The binding site on this Bacillaceae response regulator transcription factor posed a mixed chemical problem. Its largely helical surface set lysines and an arginine among aromatic rings, small hydrophobic groups and loop hydroxyls, so a binder had to cover nonpolar surface while finding partners for charged and polar groups.

Target sequence: MNNITKTESEIIELIAKEKSNIEIAEQLGYSQRAIEYHIAKIRKKLNVRTRVGIIVKAFKKELI

Starting design, an 88-residue minibinder: SKEDEIAEFIPELLDQLEEELEEGLTIDEVKAKFLKAVKKVAKDPEVIKGVEKAADIIVAEFKKHGPEEVFEDQTGRVFDAAMAAALQ

Backbone model:
Amino acid sequence: MNNITKTESEIIELIAKEKSNIEIAEQLGYSQRAIEYHIAKIRKKLNVRTRVGIIVKAFKKELI
Amino acid sequence: SKEDEIAEFIPELLDQLEEELEEGLTIDEVKAKFLKAVKKVAKDPEVIKGVEKAADIIVAEFKKHGPEEVFEDQTGRVFDAAMAAALQ
């Protein structure tokens, strides 16, 4: 299923707070590579191409 | 780099596990199919060896916790553990 997972929701919220991948990785306790993987997965699930697109789609879908 | 190449394969295995377990393959069947494809595509034996170590960790985690728990809440930890094993 293409549901946004708990971890993905946390990442989307941090992106909306203008956090960098480094900052997200530090806050969640993952590597930057793991954060990059999650962001790529989020882009596919939301059918968007960019980091900004994540926020626009998330706001429209009331995920944030 | 070899690290970058290895890191590109980890998402592929995770995606195949998500899709092919729902299709009825076992975790071991997915691993074997994935590694066979890696050996055809990757040219560097060190990359192949690293990917094999990463796959072992990922499969062990899926067997221990189950696919549902891993995908919902453990994928970041599992990703990082797999990379650590691949680089040893």
């Amino acid at each position: 299923m293409n549901n946004i997972t708990k971890t993905e929701s946390e990442i989307i919220e941090l992106i909306a707070k203008e956090k960098s991948n480094i900052e997200i990785a530090e806050q969640l306790g993952y590597s930057q590579r793991a954060i990059e993987y999650h962001i790529a997965k989020i882009r596919k699930k939301l059918n968007v191409r960019t980091r900004v697109g994540i926020i626009v789609k998330a706001f429209k879908k009331e995920l944030i | 780099s070899k690290e970058d190449e290895i890191a590109e394969f980890i998402p592929e295995l995770l995606d195949q596990l998500e899709e092919e377990l729902e299709e009825g393959l076992t975790i071991d069947e997915v691993k074997a199919k994935f590694l066979k494809a890696v050996k055809k595509v990757a040219k560097d034996p060190e990359v192949i060896k690293g990917v094999e170590k990463a796959a072992d960790i990922i499969v062990a985690e899926f067997k221990k916790h189950g696919p549902e728990e891993v995908f919902e809440d453990q994928t970041g930890r599992v990703f990082d553990a797999a990379m650590a094993a691949a680089l040893q």

All structures and outcomes here were computed, and none was confirmed by experiment. Mutations were made in the binder, and each variant was built on and compared with the running best.

G76L put a leucine in helix 4, where glycine had only grazed target Y30, A34 and H38. It was predicted to be binding-neutral and was not kept. L76 packed against those residues and target I35, while binder D15 traded its salt bridge with target K41 for a hydrogen bond to target Y37. The gains and the loss may have offset each other.

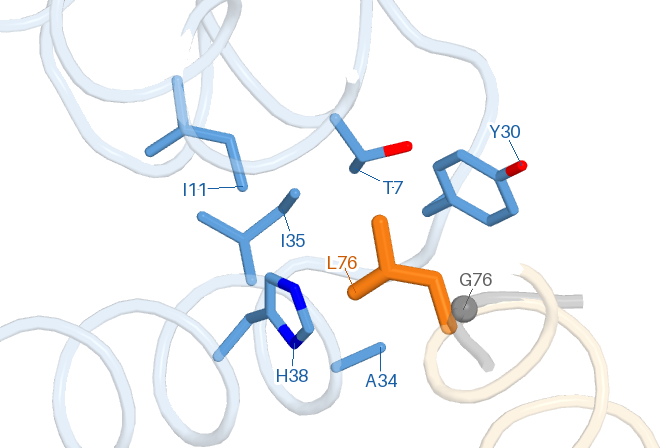
G76L near target Y30, A34, I35 and H38, with the old side chain gray, the new one orange and target residues blue. Here and below, any dashes link polar atoms that lie close in one sampled model; some don't hold up in repeat predictions, and the text doesn't count them.

I27P changed a helix 2 residue that had no persistent contact with the target. Following the mutation, predicted binding was essentially unaltered, and I27 stayed. Proline made no lasting contact either, probably because the position lay outside the interface.

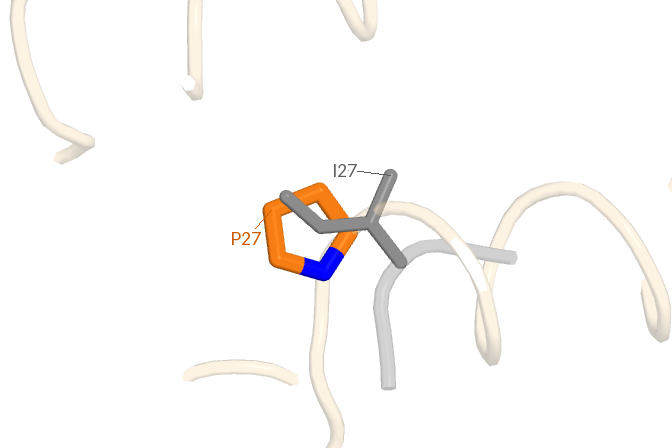
I27P, with no target residue near enough to draw.

A7D replaced a helix 1 alanine that rested against target R33. The modelled interface afterwards was less stable, and the binder could not be placed reliably. An acid beside arginine might look favorable, but binder E3 and D4 already paired with R33, and another carboxylate may have crowded them.

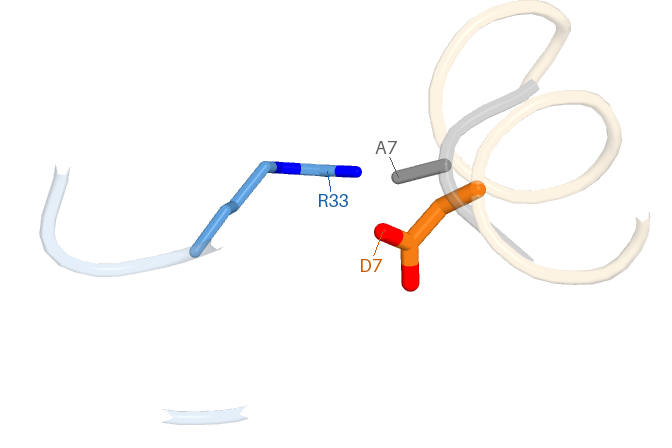
A7D beside target R33.

F79S removed a helix 4 ring that lay against target R33, A34 and Y37. It was a large loss for predicted binding and left no well-defined complex. Serine was presumably too small and polar to cover this patch.

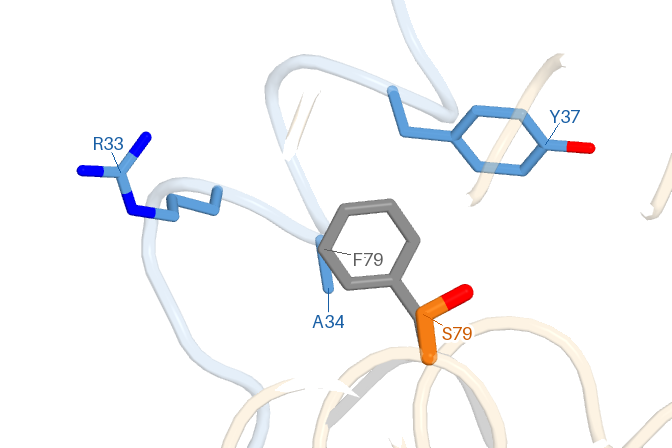
F79S, overlaid on the earlier design's pose, with target R33, A34 and Y37.

D15M/D80Q replaced two acids: D15 in helix 1 formed a salt bridge with target K41, and D80 in helix 4 sat against target S31, hydrogen bonding to its side chain and backbone. Following the pair, computed binding was sharply reduced, and the binder's position became uncertain. Losing either set of polar contacts could have been responsible.

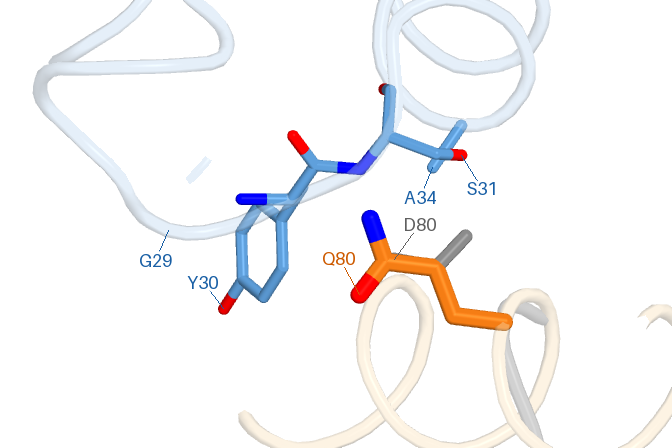
D80Q, overlaid on the earlier design's pose, with target Y30, S31 and A34.

E72T shortened a helix 4 glutamate that brushed target T5, K6 and T7. The predicted interface was less stable, with no dependable binding geometry. Glutamate's reach or charge may have mattered more than its faint contacts suggested.

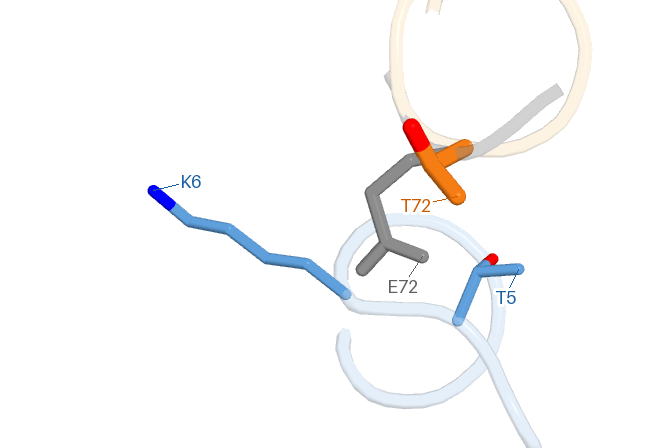
E72T beside target T5 and K6.

E22D trimmed a helix 1 acid in marginal contact with target M1. It was binding-neutral in the prediction and was not carried forward. Aspartate made no consistent contact, suggesting that the touch on M1 had contributed little.

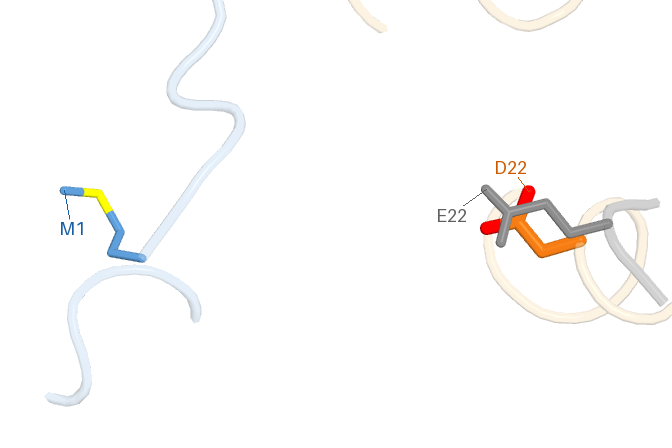
E22D near target M1.

T75G removed a helix 4 side chain that leaned on target Y37. Following the mutation, modelled binding was reduced, and no clear docking emerged. Glycine offered the target no side chain and may also have loosened the helix.

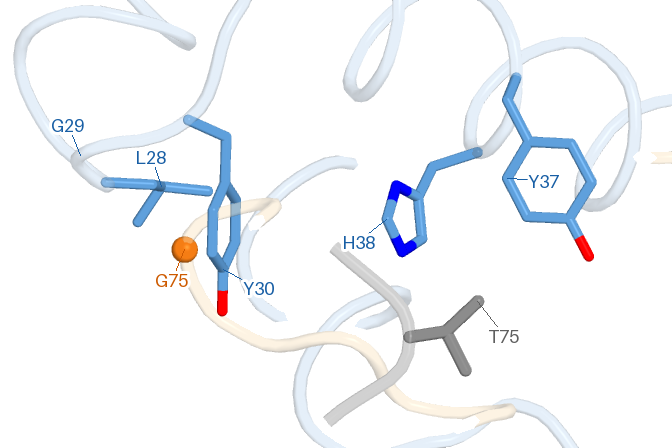
T75G, overlaid on the earlier design's pose, with target Y30, Y37 and H38.

L14F enlarged a helix 1 leucine that also packed against target Y37. The resulting interface was predicted to be less stable, and its arrangement was uncertain. The rigid ring probably fitted less well than leucine beside the tyrosine.

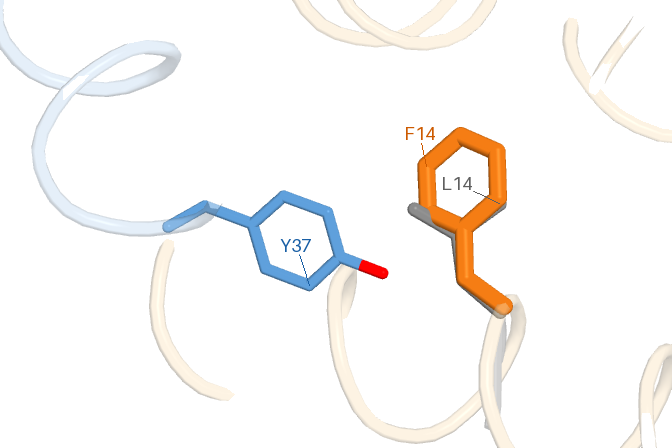
L14F beside target Y37.

E3Q/F79R neutralized helix 1's E3, which lay along target R33 in a salt bridge, and replaced the ring covering target R33, A34 and Y37. The pair was a heavy loss for computed binding, and no trustworthy placement was found. An arginine near target R33 could have been repelled, and the result echoed F79S, but the share due to E3Q was unknown.

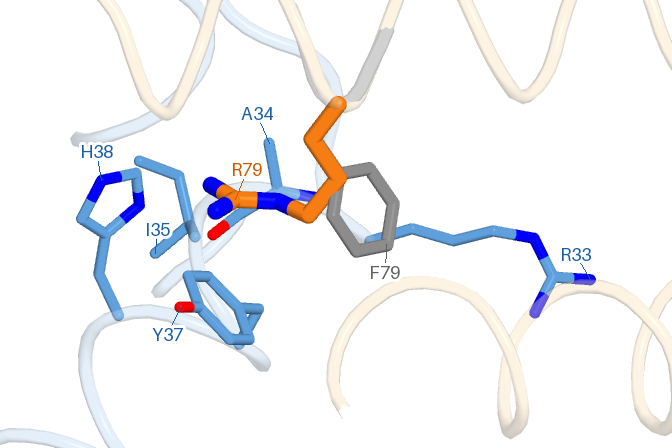
F79R, overlaid on the earlier design's pose, with target R33, A34 and Y37.

D80S changed only the aspartate that hydrogen bonded to the backbone and side chain of target S31. Predicted binding was greatly reduced, leaving the complex ill defined. A short hydroxyl probably could not stand in for a carboxylate that engaged both groups.

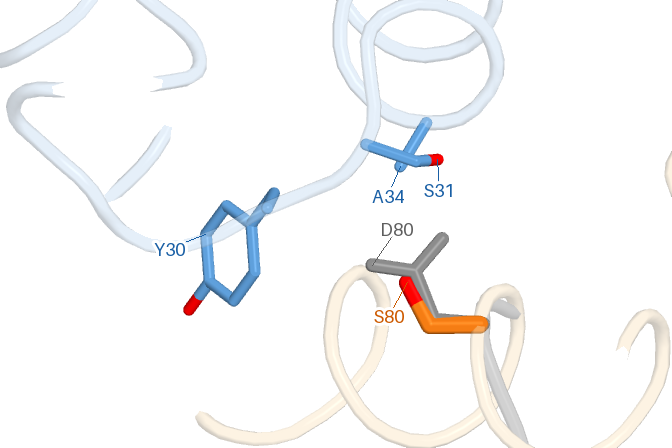
D80S, overlaid on the earlier design's pose, with target Y30, S31 and A34.

T75W put an indole where threonine had met target Y37. The modelled interface became far less stable, with no reliable fit between the chains. Tryptophan was likely too bulky for the space between helix 4 and the target.

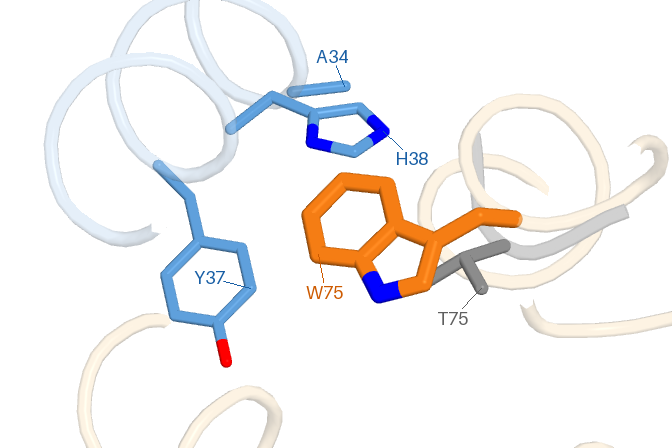
T75W near target A34, Y37 and H38.

T75S took the methyl group from that same threonine beside target Y37 and retained the hydroxyl. It was a gain for predicted binding and became the running best. S75 exchanged the Y37 packing for a hydrogen bond to target H38, and binder E72 gained a backbone hydrogen bond with target T7. Taken with glycine and tryptophan, this suggested that the position suited a small side chain able to hydrogen bond.

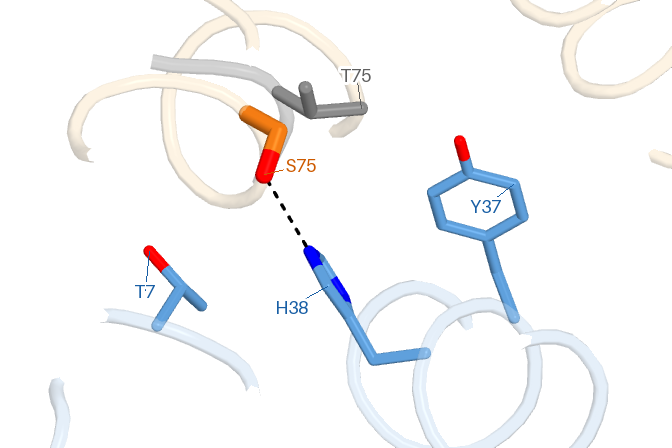
T75S with target T7, Y37 and H38.

E72T was then made in the S75 background, where E72 packed against target T5 and formed hydrogen bonds with target K6 and T7, including one from its side chain to the K6 backbone. Following the mutation, computed binding was strongly reduced. T72 kept only a backbone hydrogen bond to T7, and binder D73 lost its salt bridge with K6. Threonine apparently could not replace the long carboxylate side chain.

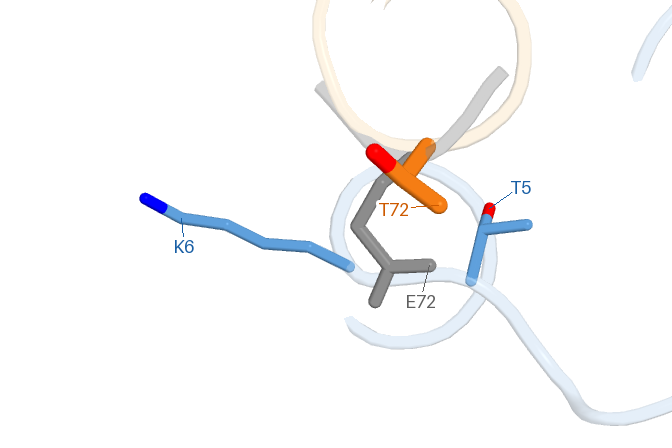
E72T in the S75 background, beside target T5 and K6.

P11G replaced a helix 1 proline that pressed against target Y37. The interface afterwards was predicted to be far more stable, and T75S/P11G became the running best. G11 only skimmed Y37, but binder D15 now hydrogen bonded to that tyrosine and packed against it and target K41, while binder A7 lost its packing on target R33. Removing the proline ring may have let helix 1 settle more favorably around Y37.

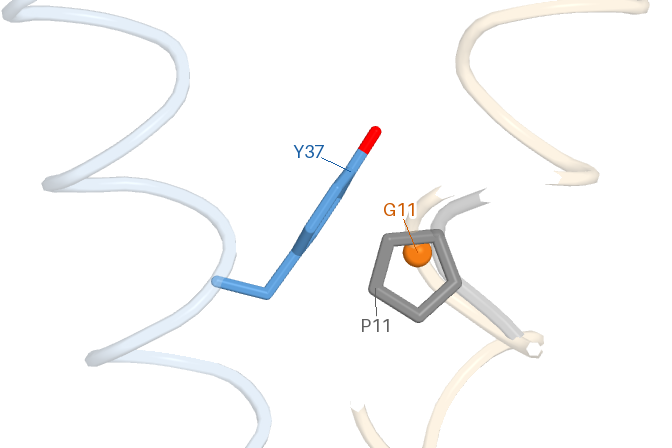
P11G beside target Y37.

D73H/G76L altered two helix 4 residues: D73 formed a salt bridge with target K6, and G76 lightly touched target Y30, A34 and H38. The pair was a gain for modelled binding, and both mutations joined the running best. H73 packed against K6, L76 nestled among target T7, I11, Y30, A34 and H38, and binder R77 and D80 gained packing on Y30. Filling this hollow plausibly helped, but G76L had been neutral in the starting design and D73H was never tried alone, so neither could be given the credit.

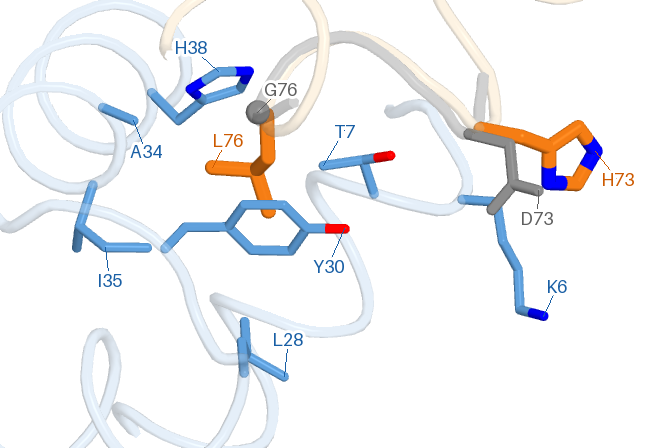
D73H/G76L with target K6, T7, Y30, A34 and H38.

D4W/M83D replaced a helix 1 aspartate that formed a salt bridge with target R33 and a helix 4 methionine that scarcely reached the same arginine. Following these mutations, predicted binding was reduced. W4 packed against target Q32, R33 and E36, and D83 paired with R33. However, the salt bridges from binder E3 to R33 and from binder D15 to target K44 disappeared, as did the packing of binder R77 on target Y30. These losses may have outweighed the new contacts, though neither mutation was isolated.

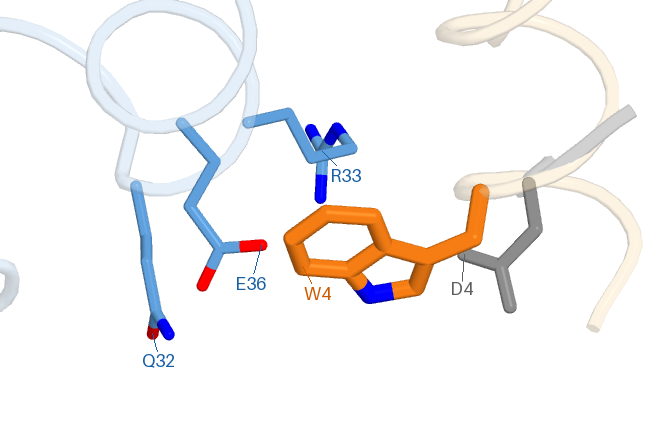
D4W with target Q32, R33 and E36.

E72F substituted a ring for the glutamate that lay against target T5 and hydrogen bonded with target K6 and T7. The computed interface was much less stable. F72 retained the T5 packing and made backbone hydrogen bonds with K6 and T7, but the side-chain bond to the K6 backbone was gone, and binder R77 came off target Y30. As with threonine, the missing carboxylate was the likely cause.

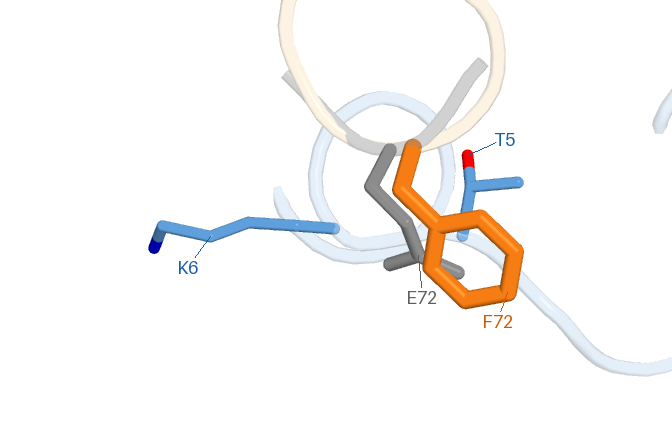
E72F beside target T5 and K6.

The best design overall was P11G/D73H/T75S/G76L, which had a confidently modelled interface and was predicted to bind far better than the start.

Final sequence: SKEDEIAEFIGELLDQLEEELEEGLTIDEVKAKFLKAVKKVAKDPEVIKGVEKAADIIVAEFKKHGPEEVFEHQSLRVFDAAMAAALQ

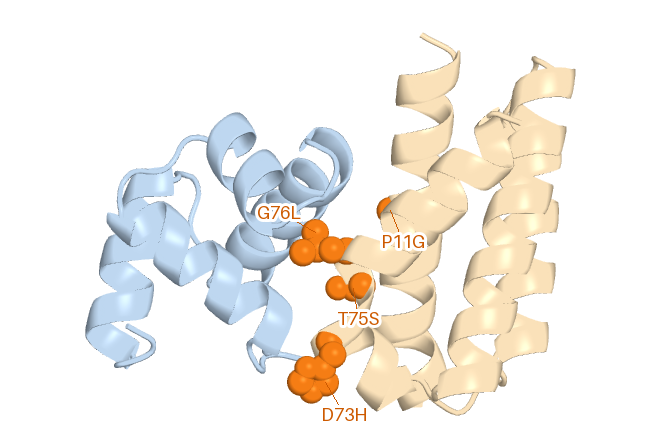
The whole final complex, with the target pale blue, the binder pale orange and side chains that differ from the start as orange spheres.

The predictions favored a binder that met this target with helices 1 and 4. On helix 4, they favored glutamate at 72 to reach the target K6 backbone, a small hydroxyl at 75 for target H38, phenylalanine at 79 across target R33, A34 and Y37, and aspartate at 80 for target S31. Leucine at 76, in the hollow by target Y30 and A34, was favored in combination with histidine at 73.

On helix 1, the preferred arrangement around target Y37 was glycine at 11, leucine at 14 and aspartate at 15. Binder acids at 3 and 4 paired with target R33, and those at 15 and 18 with target K41, K44 and K45. The predictions argued against removing the carboxylates at 72 or 80, putting a polar residue at 79, placing glycine or a bulky ring at 75, using phenylalanine at 14, or adding an acid at 7.